The site on this gamma-glutamylcyclotransferase family protein from Seleniivibrio posed a problem of mixed chemistry. Its strands and loops present aromatic rings, prolines and aliphatic side chains among charged and polar groups, so a binder has to cover greasy surface without stranding groups that would otherwise be satisfied by water.

Target sequence: MVDNYSRDHRLYFAYGADMLDKFIKTRCFAPEFVAAAKLTGFRLAFFGYSHIWDGAQETLVPDAKEEVWGAVYRMSSYDGQEMDAYQDVRLDGAGQYFHYPVVVTDAAGNEYYPLMYRKNILGVEMLASKPYMDIMIAGAAEKGLPENYIERLKSRNTRIPKYDVPLPTMPRRVECAGCDDLLKKIV

Starting minibinder, 66 residues: MRKIKIKEFIETVAEYYEKYGLLSNPNLRKAYEIIAEELGIDISDVIALISGRYELLENGEVLKEL

Predicted complex (target, then binder):
Amino acid sequence: MVDNYSRDHRLYFAYGADMLDKFIKTRCFAPEFVAAAKLTGFRLAFFGYSHIWDGAQETLVPDAKEEVWGAVYRMSSYDGQEMDAYQDVRLDGAGQYFHYPVVVTDAAGNEYYPLMYRKNILGVEMLASKPYMDIMIAGAAEKGLPENYIERLKSRNTRIPKYDVPLPTMPRRVECAGCDDLLKKIV
Amino acid sequence: MRKIKIKEFIETVAEYYEKYGLLSNPNLRKAYEIIAEELGIDISDVIALISGRYELLENGEVLKEL
Repeated sequence: MVDNYSRDHRLYFAYGADMLDKFIKTRCFAPEFVAAAKLTGFRLAFFGYSHIWDGAQETLVPDAKEEVWGAVYRMSSYDGQEMDAYQDVRLDGAGQYFHYPVVVTDAAGNEYYPLMYRKNILGVEMLASKPYMDIMIAGAAEKGLPENYIERLKSRNTRIPKYDVPLPTMPRRVECAGCDDLLKKIV
Repeated sequence: MRKIKIKEFIETVAEYYEKYGLLSNPNLRKAYEIIAEELGIDISDVIALISGRYELLENGEVLKEL
């Protein structure tokens, strides 16, 4: 049966802040958690300065010896379009992120074929801010990712933001990930 | 489009994306073009499949509809 795969839905592998329900729900109406799952051959990395978070945001980079855990969500076509706008995904590939299809496996051995967002425009590799990493850690715990993976997230170096950053529940509609430089014009 | 197994598609994307779809932004379109040529489908079909706009059959084949 293929009820997870239709023209009206897509599967999304979230390895970052979107693992936390209250964070993804600031942009998606009804994301449905399907499974915690593992992607092999990639490692978590942080690139590109976000003025909103005063630190970098996540992507995955190839690394044959590493693996990443995340949350598989089922999203409606509408929520997927909202997420694509947030991630600045463009058909010509010039956006901040792009769609990348993967095979991920849950603890029971079930395979899923979600898309994930990979950062197209990397910028500089740098630390995530602690509040942002805390969102990722909270999401990982909420989704029941392996304890040793969560401890690895907690052990990563972070930076302390120089100013107040948003609460994870603050509405951030239509603001794109990695496009935070546009917010400097609003001061 | 010809019938394609989802895992064949994902493996092809990984092969050609990493080879041609470098992390710099202008190369992503070229990767899509090469993948389309390799699989014998239109670039619009590649974009739809990458974007999750397909139905998956029990035998692992995909149906793309616009």

Every structure and every effect on binding described here was computed rather than measured. Each variant was made from, and compared with, the best design so far, called the baseline.

## Ile10Val + Leu23Ile

Ile10Val + Leu23Ile was predicted to impair binding and was dropped. Binder Ile10, in the first helix, lay against target Pro101, Val102, Val103 and Tyr113; the shorter valine no longer reached Tyr113. Binder Leu23, in a loop, had only grazed the target around Arg118, and isoleucine made no lasting contact. Binder Ile50 and Leu56 also lost their contacts with target Pro101 and Tyr113, respectively. Thinner hydrophobic coverage is a plausible cause, though neither mutation was tested alone.

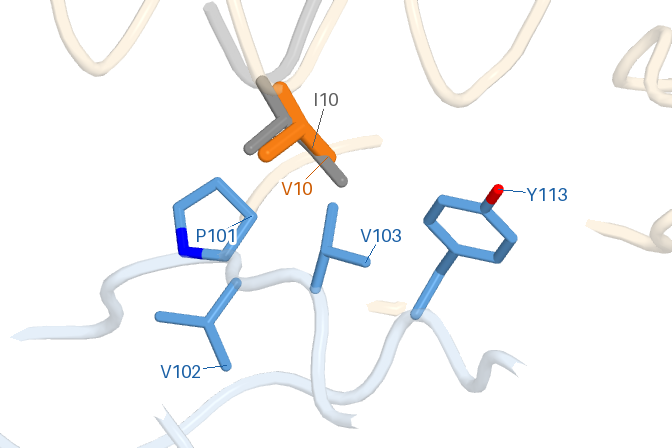
Ile10Val, with the old side chain in gray, the new one in orange, and target Pro101, Val102, Val103 and Tyr113 in blue. These views use one predicted model apiece and draw its polar contacts as dashes; only those that persist from model to model count as bonds in the text.

## Gly21Val

Gly21Val was predicted to be neutral, so the baseline stood. In the binder's first helix, valine reached target Phe98 where glycine had made no stable contact. Binder Ile50 meanwhile came away from target Pro101, which may have offset the gain.

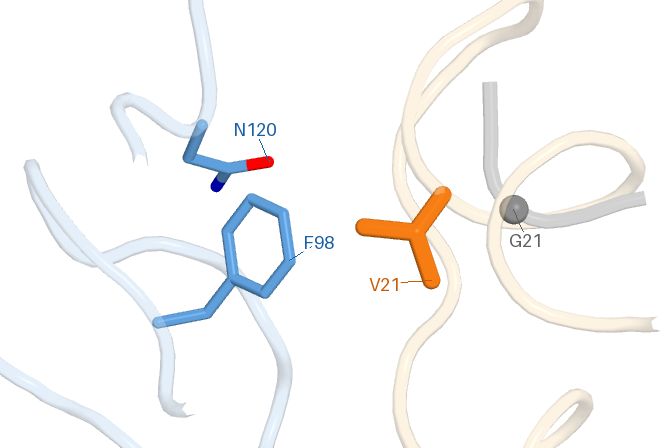
Gly21Val beside target Phe98 and Asn120.

## Leu57Gln

Leu57Gln left predicted affinity about the same and was not kept. Neither residue at this binder strand position engaged the target, consistent with its tolerating both a greasy and a polar side chain.

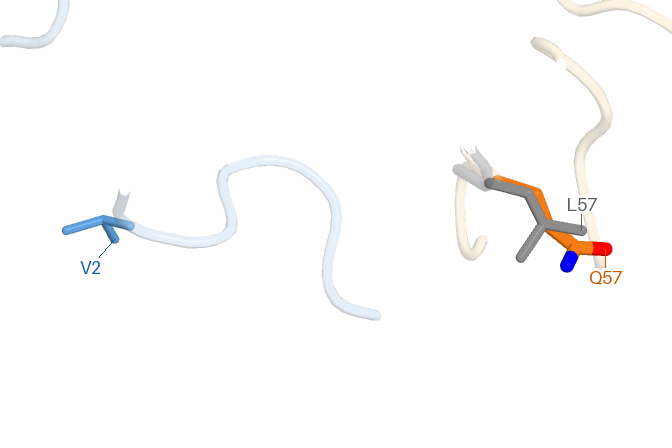
Leu57Gln shown with target Val2.

## Glu58Arg

With Glu58Arg, the modelled interaction was essentially unchanged, and glutamate stayed. This binder loop residue made no persistent target contact with either charge. Elsewhere, binder Ile50 lost target Pro101 and binder Ser51 lost its hydrogen bond to target His99, at no evident net cost.

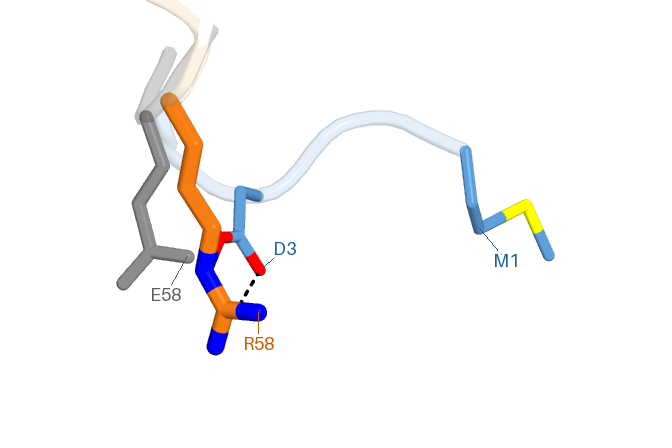
Glu58Arg shown with target Met1 and Asp3.

## Ile50Gln + Tyr54Met

The Ile50Gln + Tyr54Met variant was predicted to bind far more weakly and was discarded. In the binder's third helix, glutamine gave up isoleucine's contact with target Pro101, but stayed against His99 and hydrogen-bonded to its backbone. In the binder's strand, Tyr54 had rested on target Tyr5, paired backbone to backbone with Ser6 and hydrogen-bonded to the Tyr113 backbone. Methionine kept none of this. Losing the ring and hydroxyl looks the likelier cause, but the two mutations were not separated.

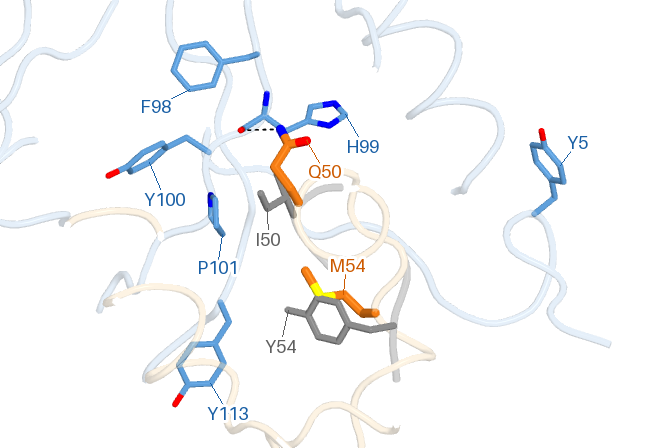
Ile50Gln + Tyr54Met with target residues including Tyr5, His99, Pro101 and Tyr113.

## Ile6Tyr

Ile6Tyr was predicted to be strongly deleterious and was rejected. Ile6, in the binder's first helix, had sat against target Tyr113. The variant could not be placed reliably on the target, so its contacts are unknown; perhaps the larger ring did not fit.

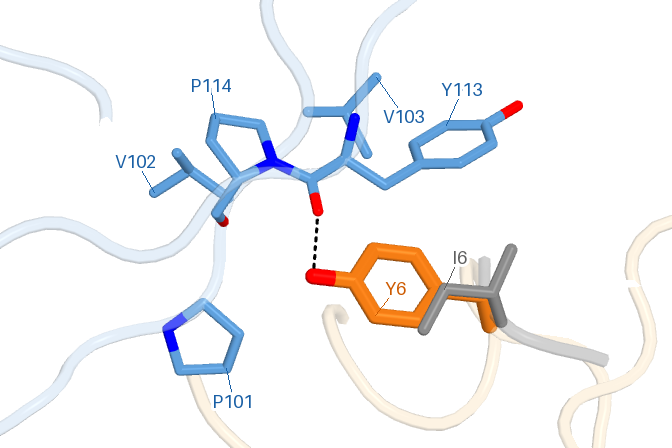
Ile6Tyr with target Pro101, Val102, Val103, Tyr113 and Pro114.

## Leu28His

Leu28His was predicted to improve binding and became the baseline. Leucine in the binder's second helix had touched target Gly93 and Phe98. Histidine preserved both contacts and added hydrogen bonds to the Gly93 backbone and to target Asn120. A flat ring with polar nitrogens probably suits this spot, where an aromatic side chain borders polar loop groups. Binder Phe9 also gained target Pro101 as binder Ile50 lost it, and binder Tyr54 lost its backbone pairing with target Ser6.

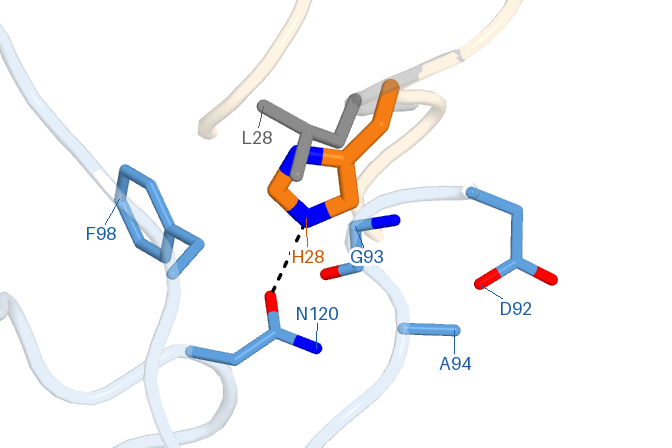
Leu28His among target Asp92, Gly93, Ala94, Phe98 and Asn120.

## Tyr32Phe

Predicted affinity hardly moved with Tyr32Phe, and tyrosine was retained. In the binder's second helix, tyrosine had only brushed target Leu91, Asp92 and Gly93, whereas phenylalanine settled against Asp92. The hydroxyl apparently contributed little in this baseline.

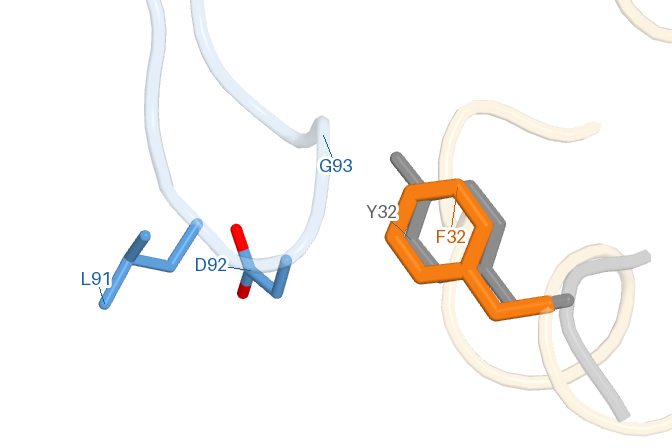
Tyr32Phe beside target Leu91, Asp92 and Gly93.

## Ile50Tyr + Leu56Thr

The modelled interaction got weaker with Ile50Tyr + Leu56Thr, and neither mutation was kept. Binder Tyr50 still lay against target His99 and added a hydrogen bond to it through its own backbone. In the binder's strand, Leu56 had covered target Tyr5 and Tyr113, and the smaller, more polar threonine held neither. The salt bridge from binder Glu18 to target Arg118 also disappeared, as did the contact of binder Glu65 with target Arg7. Uncovering the two rings may have mattered, but the pair leaves the blame unassigned.

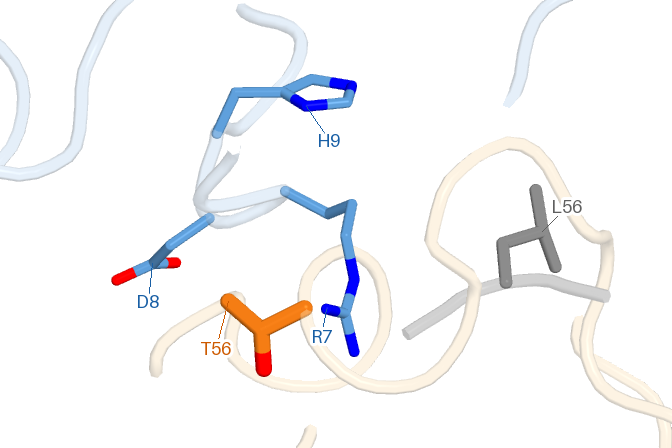
Leu56Thr, with the old binder laid onto the new pose, near target Arg7, Asp8 and His9.

## Leu22Phe

Leu22Phe was predicted to be neutral and was not adopted. Leucine in this binder loop had leaned on target Phe98, while phenylalanine merely skimmed target Pro62. The leucine's contact therefore seemed dispensable.

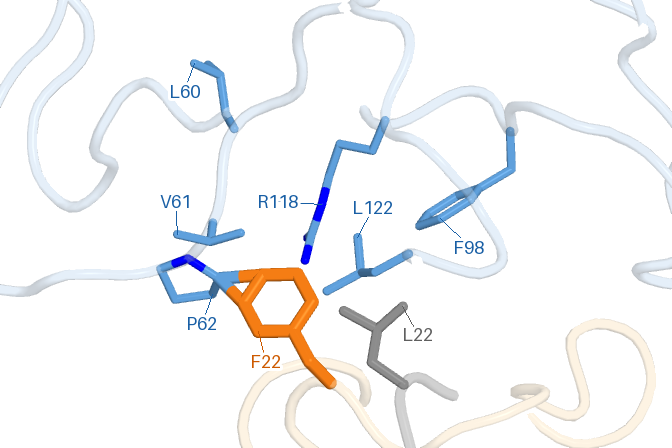
Leu22Phe with target residues including Pro62, Phe98 and Arg118.

## Gly21Val + Glu55Lys

The Gly21Val + Glu55Lys variant was predicted to bind more tightly, and both mutations were carried forward. Binder Val21 again met target Phe98, and neighboring binder Leu22 gained target Pro62, Tyr100 and Arg118. In the binder's strand, Glu55 had hydrogen-bonded to target Asn4 and touched Arg7, whereas lysine found no steady partner. Binder Glu18 lost its salt bridge to target Arg118, and binder Glu65 its contact with target Arg7.

Better packing around binder positions 21 and 22 may have outweighed these losses. However, Gly21Val alone had been neutral on an earlier baseline and Glu55Lys was never tested alone, so neither can take the credit.

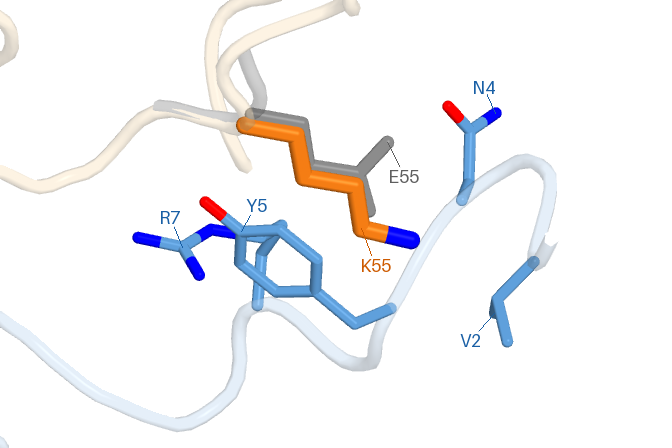
Glu55Lys with target Val2, Asn4, Tyr5 and Arg7.

## Glu18Asp

Predicted affinity was higher with Glu18Asp, which joined the baseline. Glu18, in the binder's first helix, had been left with only a glancing contact with target Pro62. Aspartate restored the salt bridge to target Arg118, suggesting that the shorter side chain positioned its carboxylate better in this pose. Binder Tyr32 also gained target Asp92. The predicted benefit came even though binder Val21 and Leu22 both left target Phe98, and Leu22 left target Tyr100.

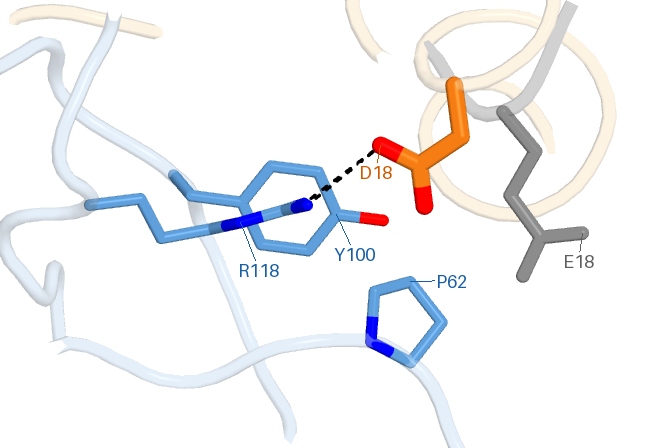
Glu18Asp with target Pro62, Tyr100 and Arg118.

## Leu22Asp

Leu22Asp was predicted to impair binding severely and was dropped. Binder Leu22 had rested on target Pro62, and the variant gave no trustworthy arrangement of the complex. Contacts therefore cannot explain the result, though stripping water from a carboxylate beside nonpolar surface would be costly.

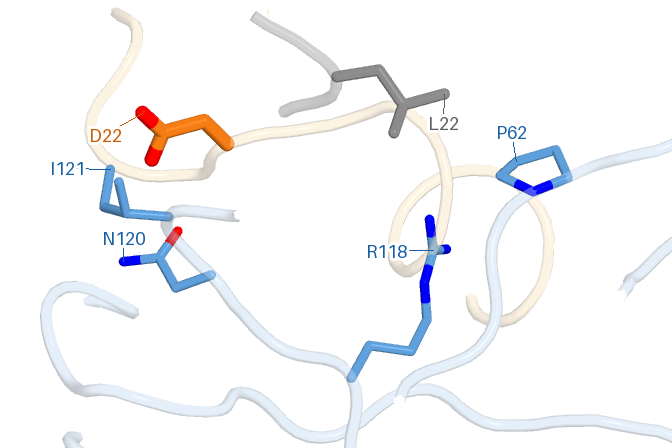
Leu22Asp, with the variant laid onto the earlier design's pose, near target Pro62, Arg118, Asn120 and Ile121.

## Leu22Tyr

Leu22Tyr left the modelled interaction about as strong as before, so leucine stayed. Tyrosine kept the contact with target Pro62 and extended to target Val61 and Leu122. With phenylalanine also tolerated, this binder loop position seemed to favor a large, uncharged side chain without rewarding extra contact.

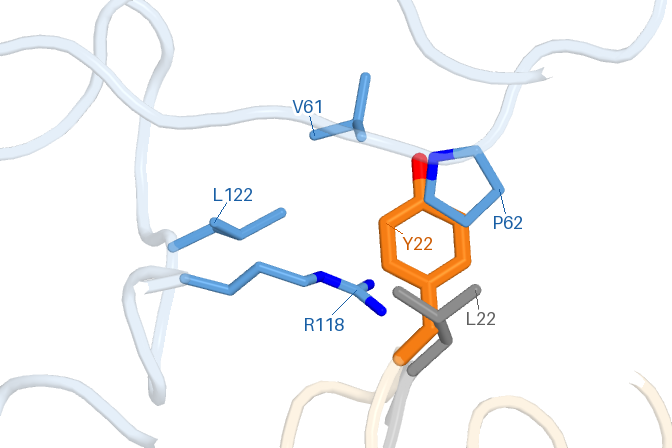
Leu22Tyr with target Val61, Pro62, Arg118 and Leu122.

## Ser51Val

Ser51Val lowered predicted affinity and was not kept. In the binder's third helix, the backbone of Ser51 had hydrogen-bonded to target Arg10. Valine lost that bond and lay against target His99 instead. Because the bond came from the main chain, the branched side chain probably acted indirectly, by shifting the local fit.

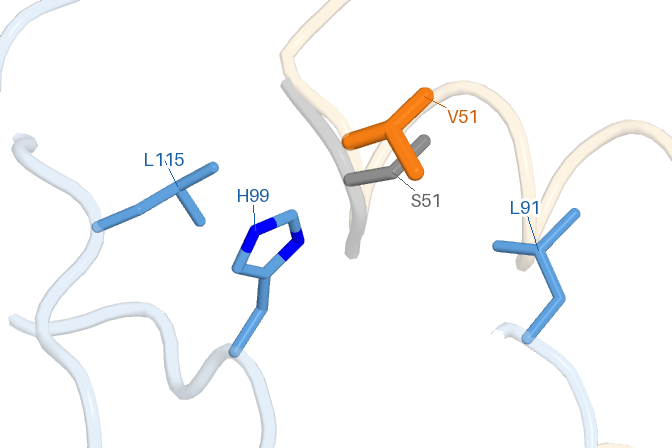
Ser51Val with target Leu91, His99 and Leu115.

## The final design

The best design overall carried Glu18Asp + Gly21Val + Leu28His + Glu55Lys. It was predicted to bind far more tightly than the starting minibinder, with a confidently modelled interface.

Final sequence: MRKIKIKEFIETVAEYYDKYVLLSNPNHRKAYEIIAEELGIDISDVIALISGRYKLLENGEVLKEL

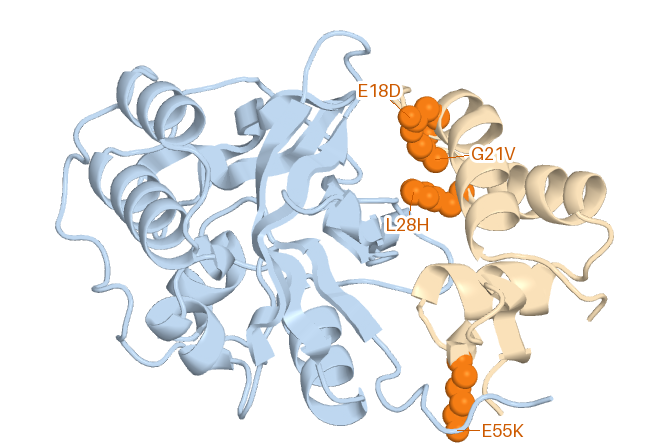
The final complex, with the target in pale blue, the binder in pale orange and the side chains that differ from the start as orange spheres.

## What this target wants

The predictions favor a hydrophobic face on the binder's first helix, with Ile6, Phe9, Ile10, Val13 and Tyr17 covering target Phe98, Tyr100 through Val103, and Tyr113. Binder Ile50 and Leu56 extend that cover over target His99 and Tyr113. Around it, they favor well-placed polar groups: binder Lys7 opposite target Glu111, a short acid at binder position 18 opposite target Arg118, and histidine at binder position 28 linking target Gly93 and Asn120. Binder position 22 suits leucine or an aromatic residue, and position 51 suits a small serine over valine.

The predictions argue against tyrosine at binder position 6 and aspartate at 22. Less certainly, since these mutations came in pairs, they discourage trimming binder Ile10 or Leu56 or replacing Tyr54. Mutations at binder positions 57 and 58, which did not engage the target, offered no predicted gain.